Researcher: The target is a DUF982 domain-containing protein from Mesorhizobium: MDKLQFTVPVRIKADPTAHVSEIYDVDDALTFLQNWETGRLGPVYQTAMSSCFAAKVNEVTAEQARNDFLNFAQVAGILAKDDAPSTVPEGENGLKPVPK

The starting antibody Fv, numbered sequentially along its heavy (HC) and light (LC) chains, is: VH: QVQLTESGPGLVAPSQSLSITCTVSGFSLTGYDVHWVRQPPGKGLEWLVVIQFFGSTGYNSALKSRLSISKDNSKSQVFLKMNSLQTDDTAMYYCARFGQNAYWGQGTTLTVSS VL: DIELTQSPATLSVTPGDSVSLSCRASQSVSSFLHWYQQKSHESPRLLIKYASSLQSGIPSRFSGSGSGTDFTLSINSVETEDFGMYFCQQLNFKYSTFGGGTKLEIK

The predicted pose of the binder on its target:
Amino acid sequence: MDKLQFTVPVRIKADPTAHVSEIYDVDDALTFLQNWETGRLGPVYQTAMSSCFAAKVNEVTAEQARNDFLNFAQVAGILAKDDAPSTVPEGENGLKPVPK
Amino acid sequence: QVQLTESGPGLVAPSQSLSITCTVSGFSLTGYDVHWVRQPPGKGLEWLVVIQFFGSTGYNSALKSRLSISKDNSKSQVFLKMNSLQTDDTAMYYCARFGQNAYWGQGTTLTVSS
Amino acid sequence: DIELTQSPATLSVTPGDSVSLSCRASQSVSSFLHWYQQKSHESPRLLIKYASSLQSGIPSRFSGSGSGTDFTLSINSVETEDFGMYFCQQLNFKYSTFGGGTKLEIK
């Protein structure tokens, strides 16, 4: 397992009309946060962004970064419901799918 | 209301350095990233650099050796420097904020000419 | 680095035609692909965010689709105000990339 990969992906839906996106690792989380701006001055967003960057330099674990990103997604109201379809196939055992 | 405004020298000789300032209002640099993008006359958009809200930076790899970016959060200013200018650096230079929304400055023209 | 390839480079159409513009990424960008319009002497204007979400204030004749590496901007019944340049953009945590652009012109 990649050191920065999440044990379990975080499933998000950025707006009501979007397909579910799966966030497999710290890089996916950072890319999502970079494309997001609601709540940027709030502590939850900034903690998620800072935690994910800290994980990339081995100052925190990928699971700590996942927990902080998960908290951000809960507060932002973008966690996907269990039965929502994804635009990208879910990887095996929660691993990021290989690009084709 | 979110605004970004570029100010720069307009005309610069080859081999010299460019310094451009982006002044922002309506948002804090402690929460938002600022990007620089340029557009040569009649050509497409070329992303240059980002400074992130807590100070990390990312550079266009083809231009990294010539670019630097910094900011002053208390003055709401972002500074772009580019060294070793050549005539093909002639372009409109924009600062911008990207995310769920996009905000662009009006741009400032740089002409590199002897 | 991620490259975005837009095609065609130029698209000549008559007002009332429907058109599709392509943007292809060299590697997956998931749904983080945005579309801009730019008219002469203006800053770019965001049209579509997250591949398919219409920006507030943009006419509903614009739509976007795709995920991963293949993306399409569609304009249903082009109006004279739609002529200009169209760019796609990806944004990740390290950098951003713009496509080379498609010029939509009257023919």
């Amino acid at each position: 397992m990649d050191k920065l990969q999440f044990t379990v992906p975080v499933r998000i839906k950025a707006d009501p009309t979007a397909h579910v996106s799966e966030i497999y690792d710290v890089d996916d989380a950072l890319t999502f946060l970079q494309n997001w701006e609601t709540g940027r001055l709030g502590p939850v967003y900034q903690t998620a962004m800072s935690s994910c960057f800290a994980a990339k330099v081995n100052e925190v674990t990928a699971e700590q970064a996942r927990n902080d990103f998960l908290n951000f997604a809960q507060v932002a109201g973008i966690l996907a419901k269990d039965d929502a379809p994804s635009t990208v196939p879910e990887g095996e055992n929660g691993l990021k799918p290989v690009p084709k | 209301q979110v605004q970004l405004t570029e100010s720069g020298p307009g005309l610069v000789a080859p081999s010299q350095s460019l310094s451009i300032t982006c002044t922002v209002s309506g948002f804090s640099l402690t929460g938002y990233d600022v990007h620089w993008v340029r557009q040569p006359p009649g050509k497409g958009l070329e992303w240059l650099v980002v400074i992130q809200f807590f100070g990390s930076t990312g550079y266009n790899s083809a231009l990294k050796s010539r670019l630097s970016i910094s900011k002053d959060n208390s003055k709401s200013q972002v500074f772009l420097k580019m060294n070793s200018l050549q005539t093909d650096d002639t372009a409109m230079y924009y600062c911008a904020r990207f995310g769920q929304n996009a905000y662009w400055g009006q741009g400032t023209t740089l002409t590199v000419s002897s | 680095d991620i490259e975005l390839t837009q095609s065609p480079a130029t698209l000549s159409v008559t007002p009332g035609d429907s058109v599709s513009l392509s943007c292809r990424a060299s590697q997956s960008v998931s749904s983080f692909l945005h579309w801009y319009q730019q008219k002469s002497h203006e800053s770019p204007r965001l049209l579509i965010k997250y591949a398919s979400s219409l920006q507030s204030g943009i006419p509903s004749r614009f739509s976007g689709s795709g995920s991963g590496t293949d993306f399409t901007l569609s304009i249903n019944s082009v109006e004279t105000e739609d002529f200009g340049m169209y760019f796609c953009q990806q944004l990740n945590f390290k950098y951003s990339t713009f496509g080379g652009g498609t010029k939509l012109e009257i023919k």

Modeller: All structures and outcomes here come from computational prediction, with no measurement of binding behind them.

Researcher: What does LC H34→F do?

Modeller: It underperforms the starting design in silico. This CDR-L1 histidine hydrogen-bonds to target N35, whereas phenylalanine has no polar ring atoms and finds no steady partner. Losing that bond probably contributes.

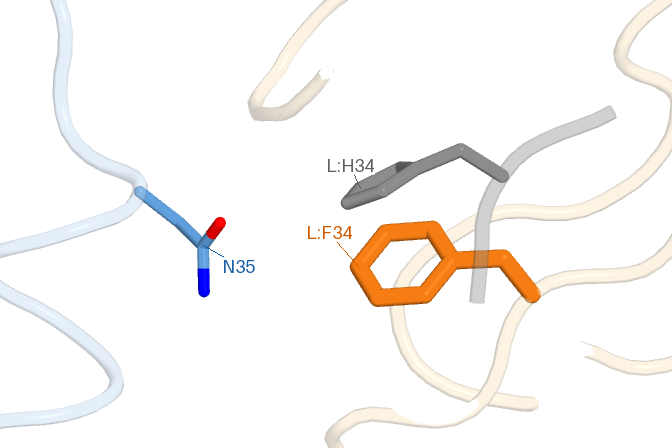
LC H34→F beside target N35, with the old side chain gray, the new one orange and target residues blue. Only one of the repeated predictions is pictured each time, with dashes for its possible hydrogen bonds; the text counts only contacts that most of the models share.

Researcher: And LC L91→M + N92→G, in CDR-L3?

Modeller: The pair underperforms. LC L91 lies against target Q34 and N35, bonding to N35 through its backbone, while LC N92 rests on target T31. The variant docks differently, with the methionine's backbone bonding to target Y24, so the original pair may help hold the pose.

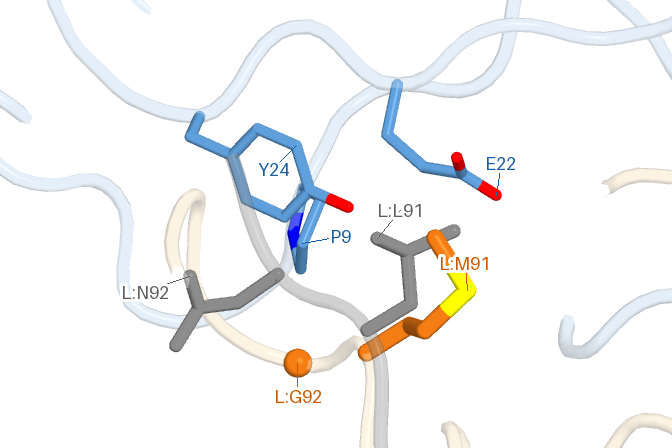
LC L91→M + N92→G near target P9, E22 and Y24, with the old binder laid onto the new pose.

Researcher: What about HC Q100→S + LC S53→Q?

Modeller: It underperforms badly, and no reliable docking emerges. HC Q100, in CDR-H3, packs and hydrogen-bonds along target residues N35 to T38, and LC S53 bonds to target D15. Serine may lack glutamine's reach, but either mutation could be responsible.

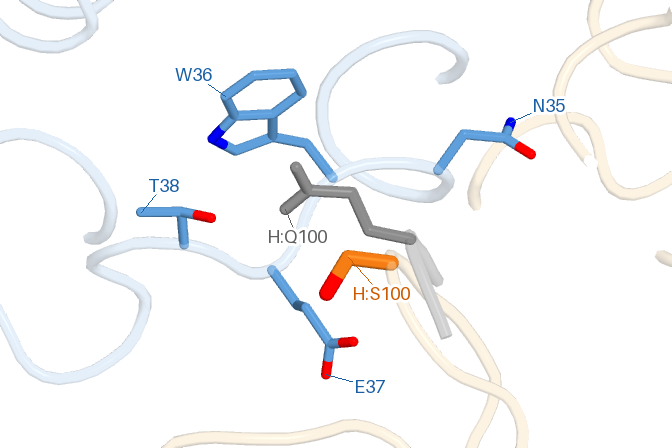
HC Q100→S beside target N35 to T38, laid onto the earlier pose.

Researcher: How does HC G31→D + Q52→W fare?

Modeller: It underperforms, despite new contacts. Both original residues only graze the target. The aspartate bonds to target Q46, and the tryptophan covers target Q34, M49 and F53. However, HC D33 loses its bond to target Q34 and HC Q100 loosens from target E37, so the added bulk may disturb existing contacts.

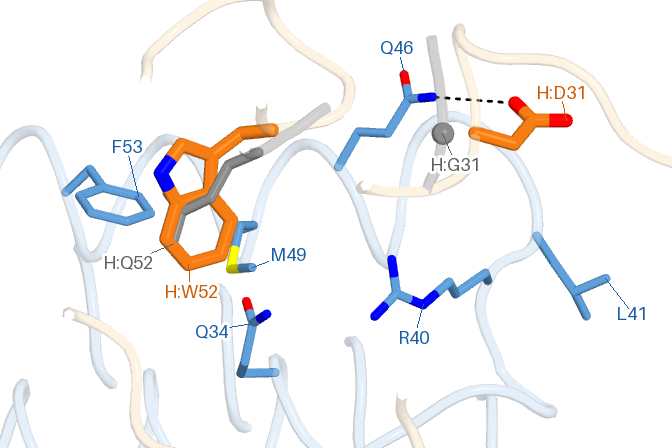
HC G31→D + Q52→W among target Q34, R40, L41, Q46, M49 and F53.

Researcher: Next is HC G31→R + LC F32→Y.

Modeller: That underperforms by a wide margin, leaving the placement uncertain. The arginine puts positive charge near target R40, while the tyrosine adds a hydroxyl to a ring lying on target T31, F32 and N35. Either could be unwelcome.

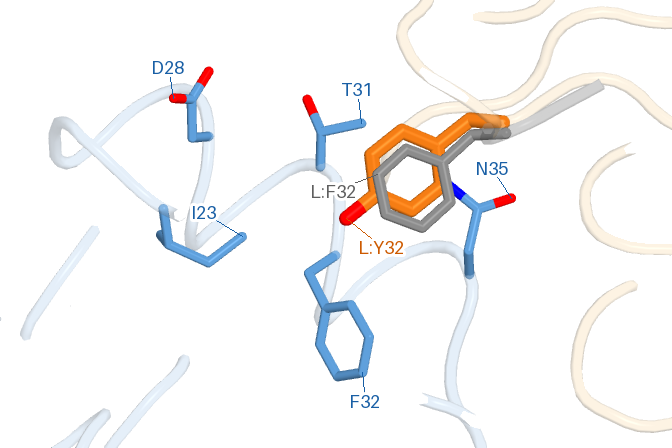
LC F32→Y near target T31, F32 and N35, laid onto the earlier pose.

Researcher: What happens with HC F54→M alone?

Modeller: It outperforms in silico and becomes the baseline. The CDR-H2 phenylalanine packs against target M49 and F53, whereas methionine just brushes M49. Elsewhere, HC Y32 gains contact with target E37, and LC S53 loses its bond to target D15. A flexible hydrophobic side chain may let the antibody settle better, though the contacts don't clearly explain the gain.

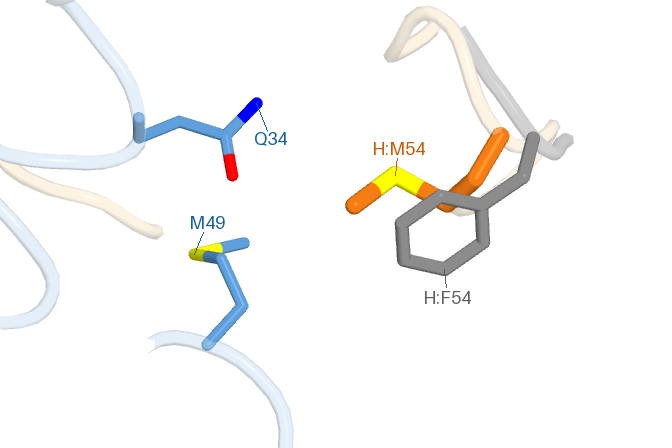
HC F54→M near target Q34 and M49, with the old binder laid onto the new pose.

Researcher: From there, HC F53→W + LC F32→P?

Modeller: This step underperforms heavily. The enlarged HC ring moves from target R40 to M49. Proline keeps target T31 and touches N35, but gives up target D28 and F32. Losing aromatic packing and constraining CDR-L1 could both hurt, though the tryptophan may share the blame.

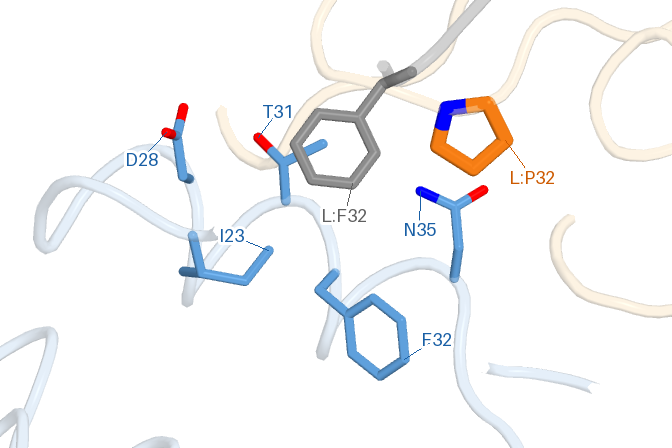
LC F32→P beside target D28, T31, F32 and N35.

Researcher: And LC F93→A?

Modeller: On its own, it sharply underperforms. This CDR-L3 ring spans target D27, L30, Q34 and K56, and its backbone bonds to target T31. Alanine retains only L30, suggesting that a broad hydrophobic surface is needed across these helical residues.

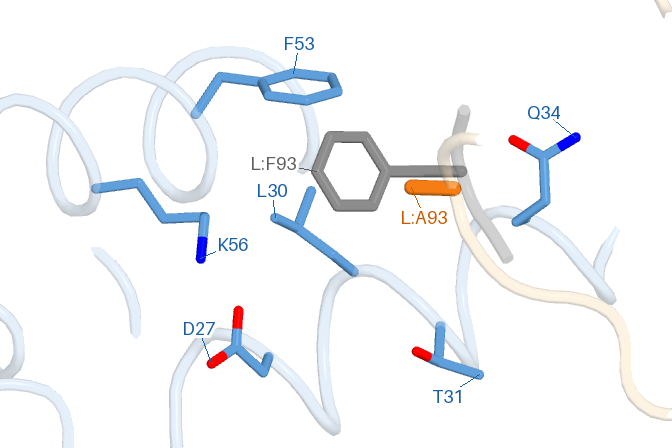
LC F93→A facing target D27, L30, T31, Q34, F53 and K56.

Researcher: What of HC Y32→T + LC F32→Y?

Modeller: Together they underperform the baseline. In CDR-H1, threonine gives up the tyrosine's packing on target E37 and scarcely reaches target R40. The new LC tyrosine still sits on target T31 and F32, trading D28 for N35. The missing HC ring is a plausible cause, but it isn't isolated.

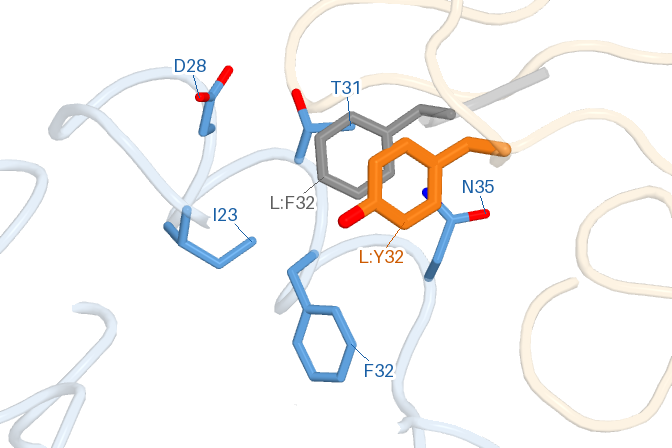
LC F32→Y beside target D28, T31, F32 and N35.

Researcher: How about LC F32→W + L91→F?

Modeller: The variant underperforms severely. Tryptophan extends to target I23 while leaving D28, and phenylalanine adds target T31 to the leucine's contact with N35. Meanwhile HC D33 loses its bond to target Q34. Larger rings may wedge this part of the interface out of register.

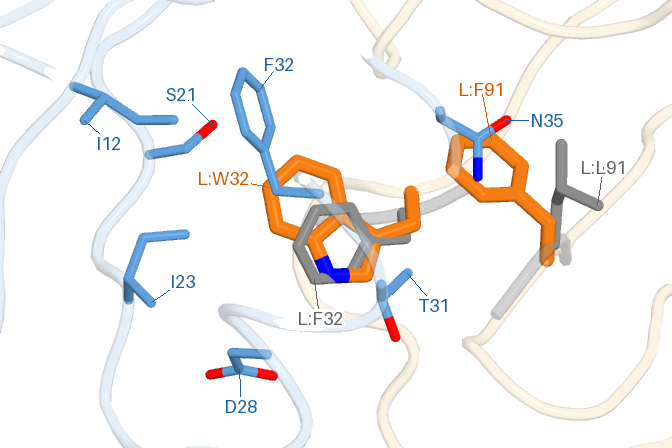
LC F32→W + L91→F around target I23, D28, T31, F32 and N35.

Researcher: What comes of HC Y32→M + G99→Y?

Modeller: It underperforms by far, without a dependable binding mode. Methionine removes the ring resting on target E37, while tyrosine puts a large one in CDR-H3, where glycine lies close to target N35 and E37. Crowding is possible, as is the cost of losing HC Y32.

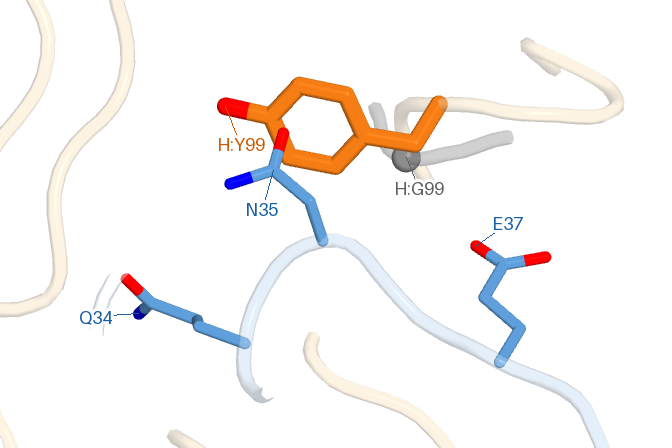
HC G99→Y near target Q34, N35 and E37.

Researcher: And LC Y50→F + S52→R, in CDR-L2?

Modeller: They come out about level with the baseline, which stays. Without its hydroxyl, the ring shifts from target A14 and F32 to N35. Arginine packs against and bonds to target H19 just as serine does, so its length and charge bring no evident benefit.

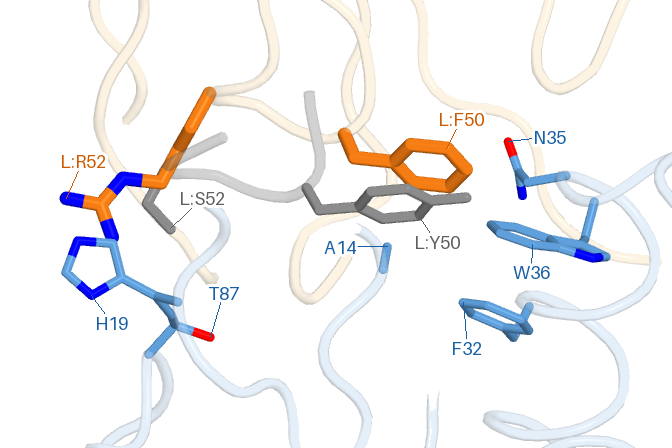
LC Y50→F + S52→R near target A14, H19, F32 and N35.

Researcher: What does HC G99→A + LC Y50→L give?

Modeller: It outperforms in silico, and both mutations join the baseline. Alanine's methyl group packs against target E37, which glycine hardly reaches, and leucine settles on target N35 instead of A14 and F32. HC Q52 now bonds to target Q34 and touches target F53, and the HC T30 backbone bonds to target Q46, although HC Y32 and Q100 lose some contacts. Compact nonpolar groups may fit more snugly here, but neither mutation can take sole credit.

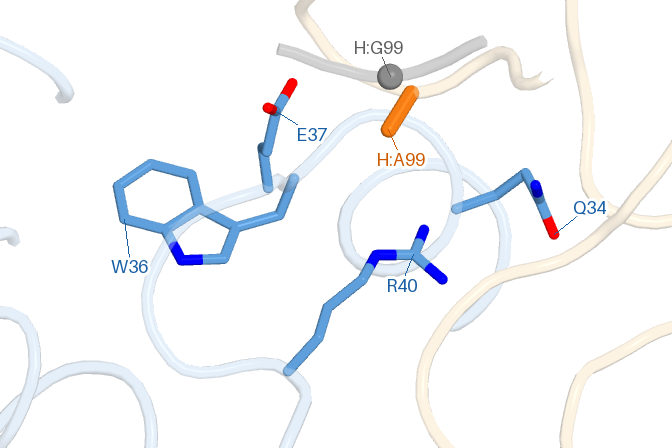
HC G99→A near target Q34, W36, E37 and R40, with the old binder laid onto the new pose.

Researcher: Then HC Y32→N?

Modeller: That mutation underperforms greatly. Tyrosine now lies against target R40, and the shorter asparagine only skims it. The contacts just gained by HC T30 and Q52 also vanish. An aromatic face suits arginine and may steady the neighbouring loops, consistent with the earlier threonine and methionine variants.

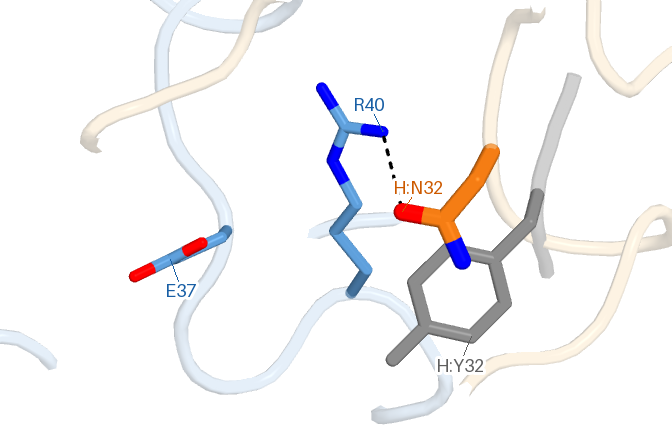
HC Y32→N beside target E37 and R40.

Researcher: What about HC G31→D + D33→N?

Modeller: It underperforms drastically, with no trustworthy pose. In the baseline, the HC G31 backbone bonds to target R40, while HC D33 forms a salt bridge with R40 and bonds to target Q34. Neutral asparagine cannot make that bridge, and moving the charge along the loop apparently doesn't compensate.

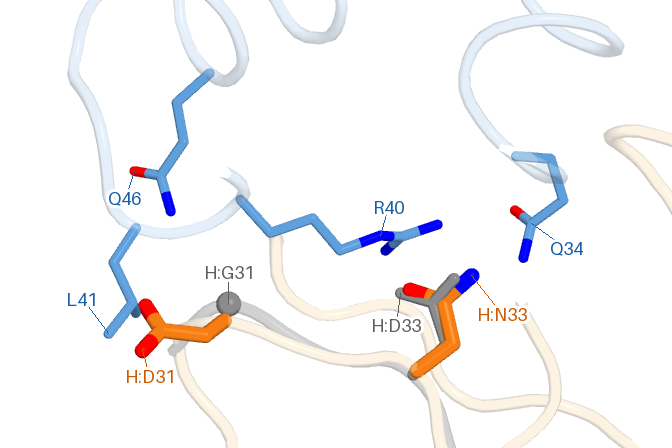
HC G31→D + D33→N near target Q34, R40, L41 and Q46, laid onto the earlier pose.

Researcher: And HC G31→N + Y32→S?

Modeller: Here too the variant falls far short of the baseline, and its docking is unresolved. Both original residues hold target R40. Serine cannot supply the ring's packing, and asparagine may restrict a backbone shape that glycine allows.

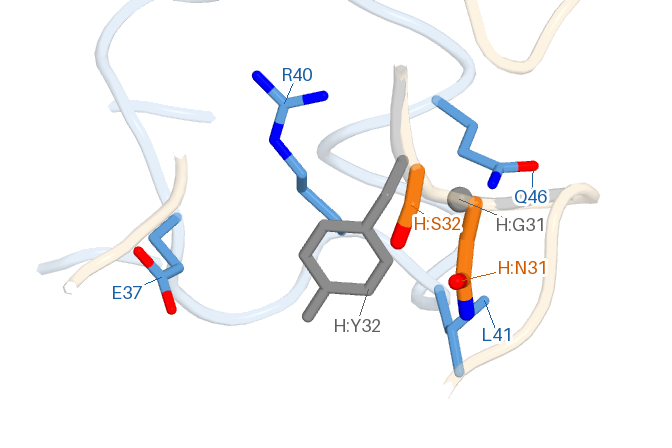
HC G31→N + Y32→S near target E37, R40, L41 and Q46, laid onto the earlier pose.

Researcher: How does HC G31→R + F53→L do?

Modeller: It strongly underperforms. Arginine keeps the backbone bond to target R40 and reaches target L41, but leucine abandons the phenylalanine's seat on target Y45, Q46 and M49. The pose shifts, and HC D33 loses both its salt bridge and its bond to target Q34. Lost packing, charge repulsion or both may be responsible.

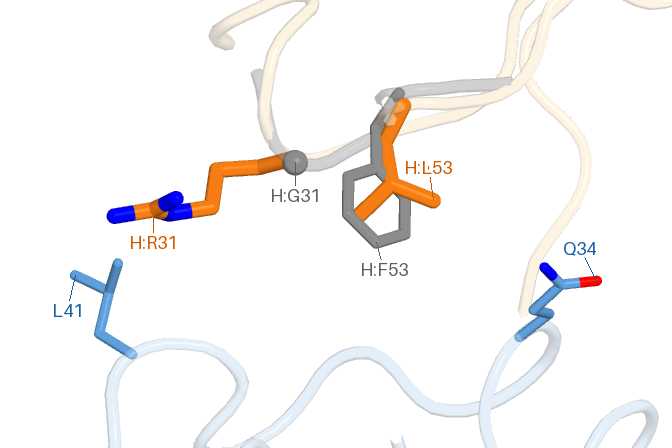
HC G31→R + F53→L near target Q34 and L41, with the old binder laid onto the new pose.

Researcher: Which design is best overall?

Modeller: The one carrying HC F54→M + HC G99→A + LC Y50→L. It far outperforms the start in silico, with a confidently predicted interface. Its sequence is: VH: QVQLTESGPGLVAPSQSLSITCTVSGFSLTGYDVHWVRQPPGKGLEWLVVIQFMGSTGYNSALKSRLSISKDNSKSQVFLKMNSLQTDDTAMYYCARFAQNAYWGQGTTLTVSS VL: DIELTQSPATLSVTPGDSVSLSCRASQSVSSFLHWYQQKSHESPRLLIKLASSLQSGIPSRFSGSGSGTDFTLSINSVETEDFGMYFCQQLNFKYSTFGGGTKLEIK

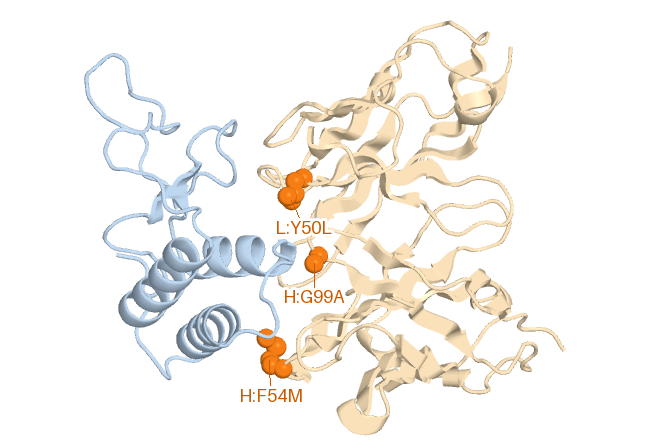
The final complex, with the target pale blue, the binder pale orange and the changed side chains as orange spheres.

Researcher: So what does this target want from a binder?

Modeller: The predictions favor a mix of polar partners and closely fitted packing. Target R40 takes an acid at HC D33 and an aromatic ring at HC Y32. Target E37 pairs with HC R97 and N101, with a small alanine at HC 99 alongside. Target N35 is held by hydrogen bonds from LC H34 and the HC Q100 backbone, and by leucines at LC 50 and 91.

Along the target's helices, they favor phenylalanines at LC 93, LC 32 and HC 53, plus flexible methionine at HC 54, which in the final design packs on target M49 and F53.

The clearest things to avoid are shrinking LC F93 or HC Y32 and removing the polar ring at LC H34. Replacing HC G31, neutralizing HC D33 and adding large rings at HC 52, HC 99 or LC 91 also look unfavorable, though that evidence comes only from paired mutations.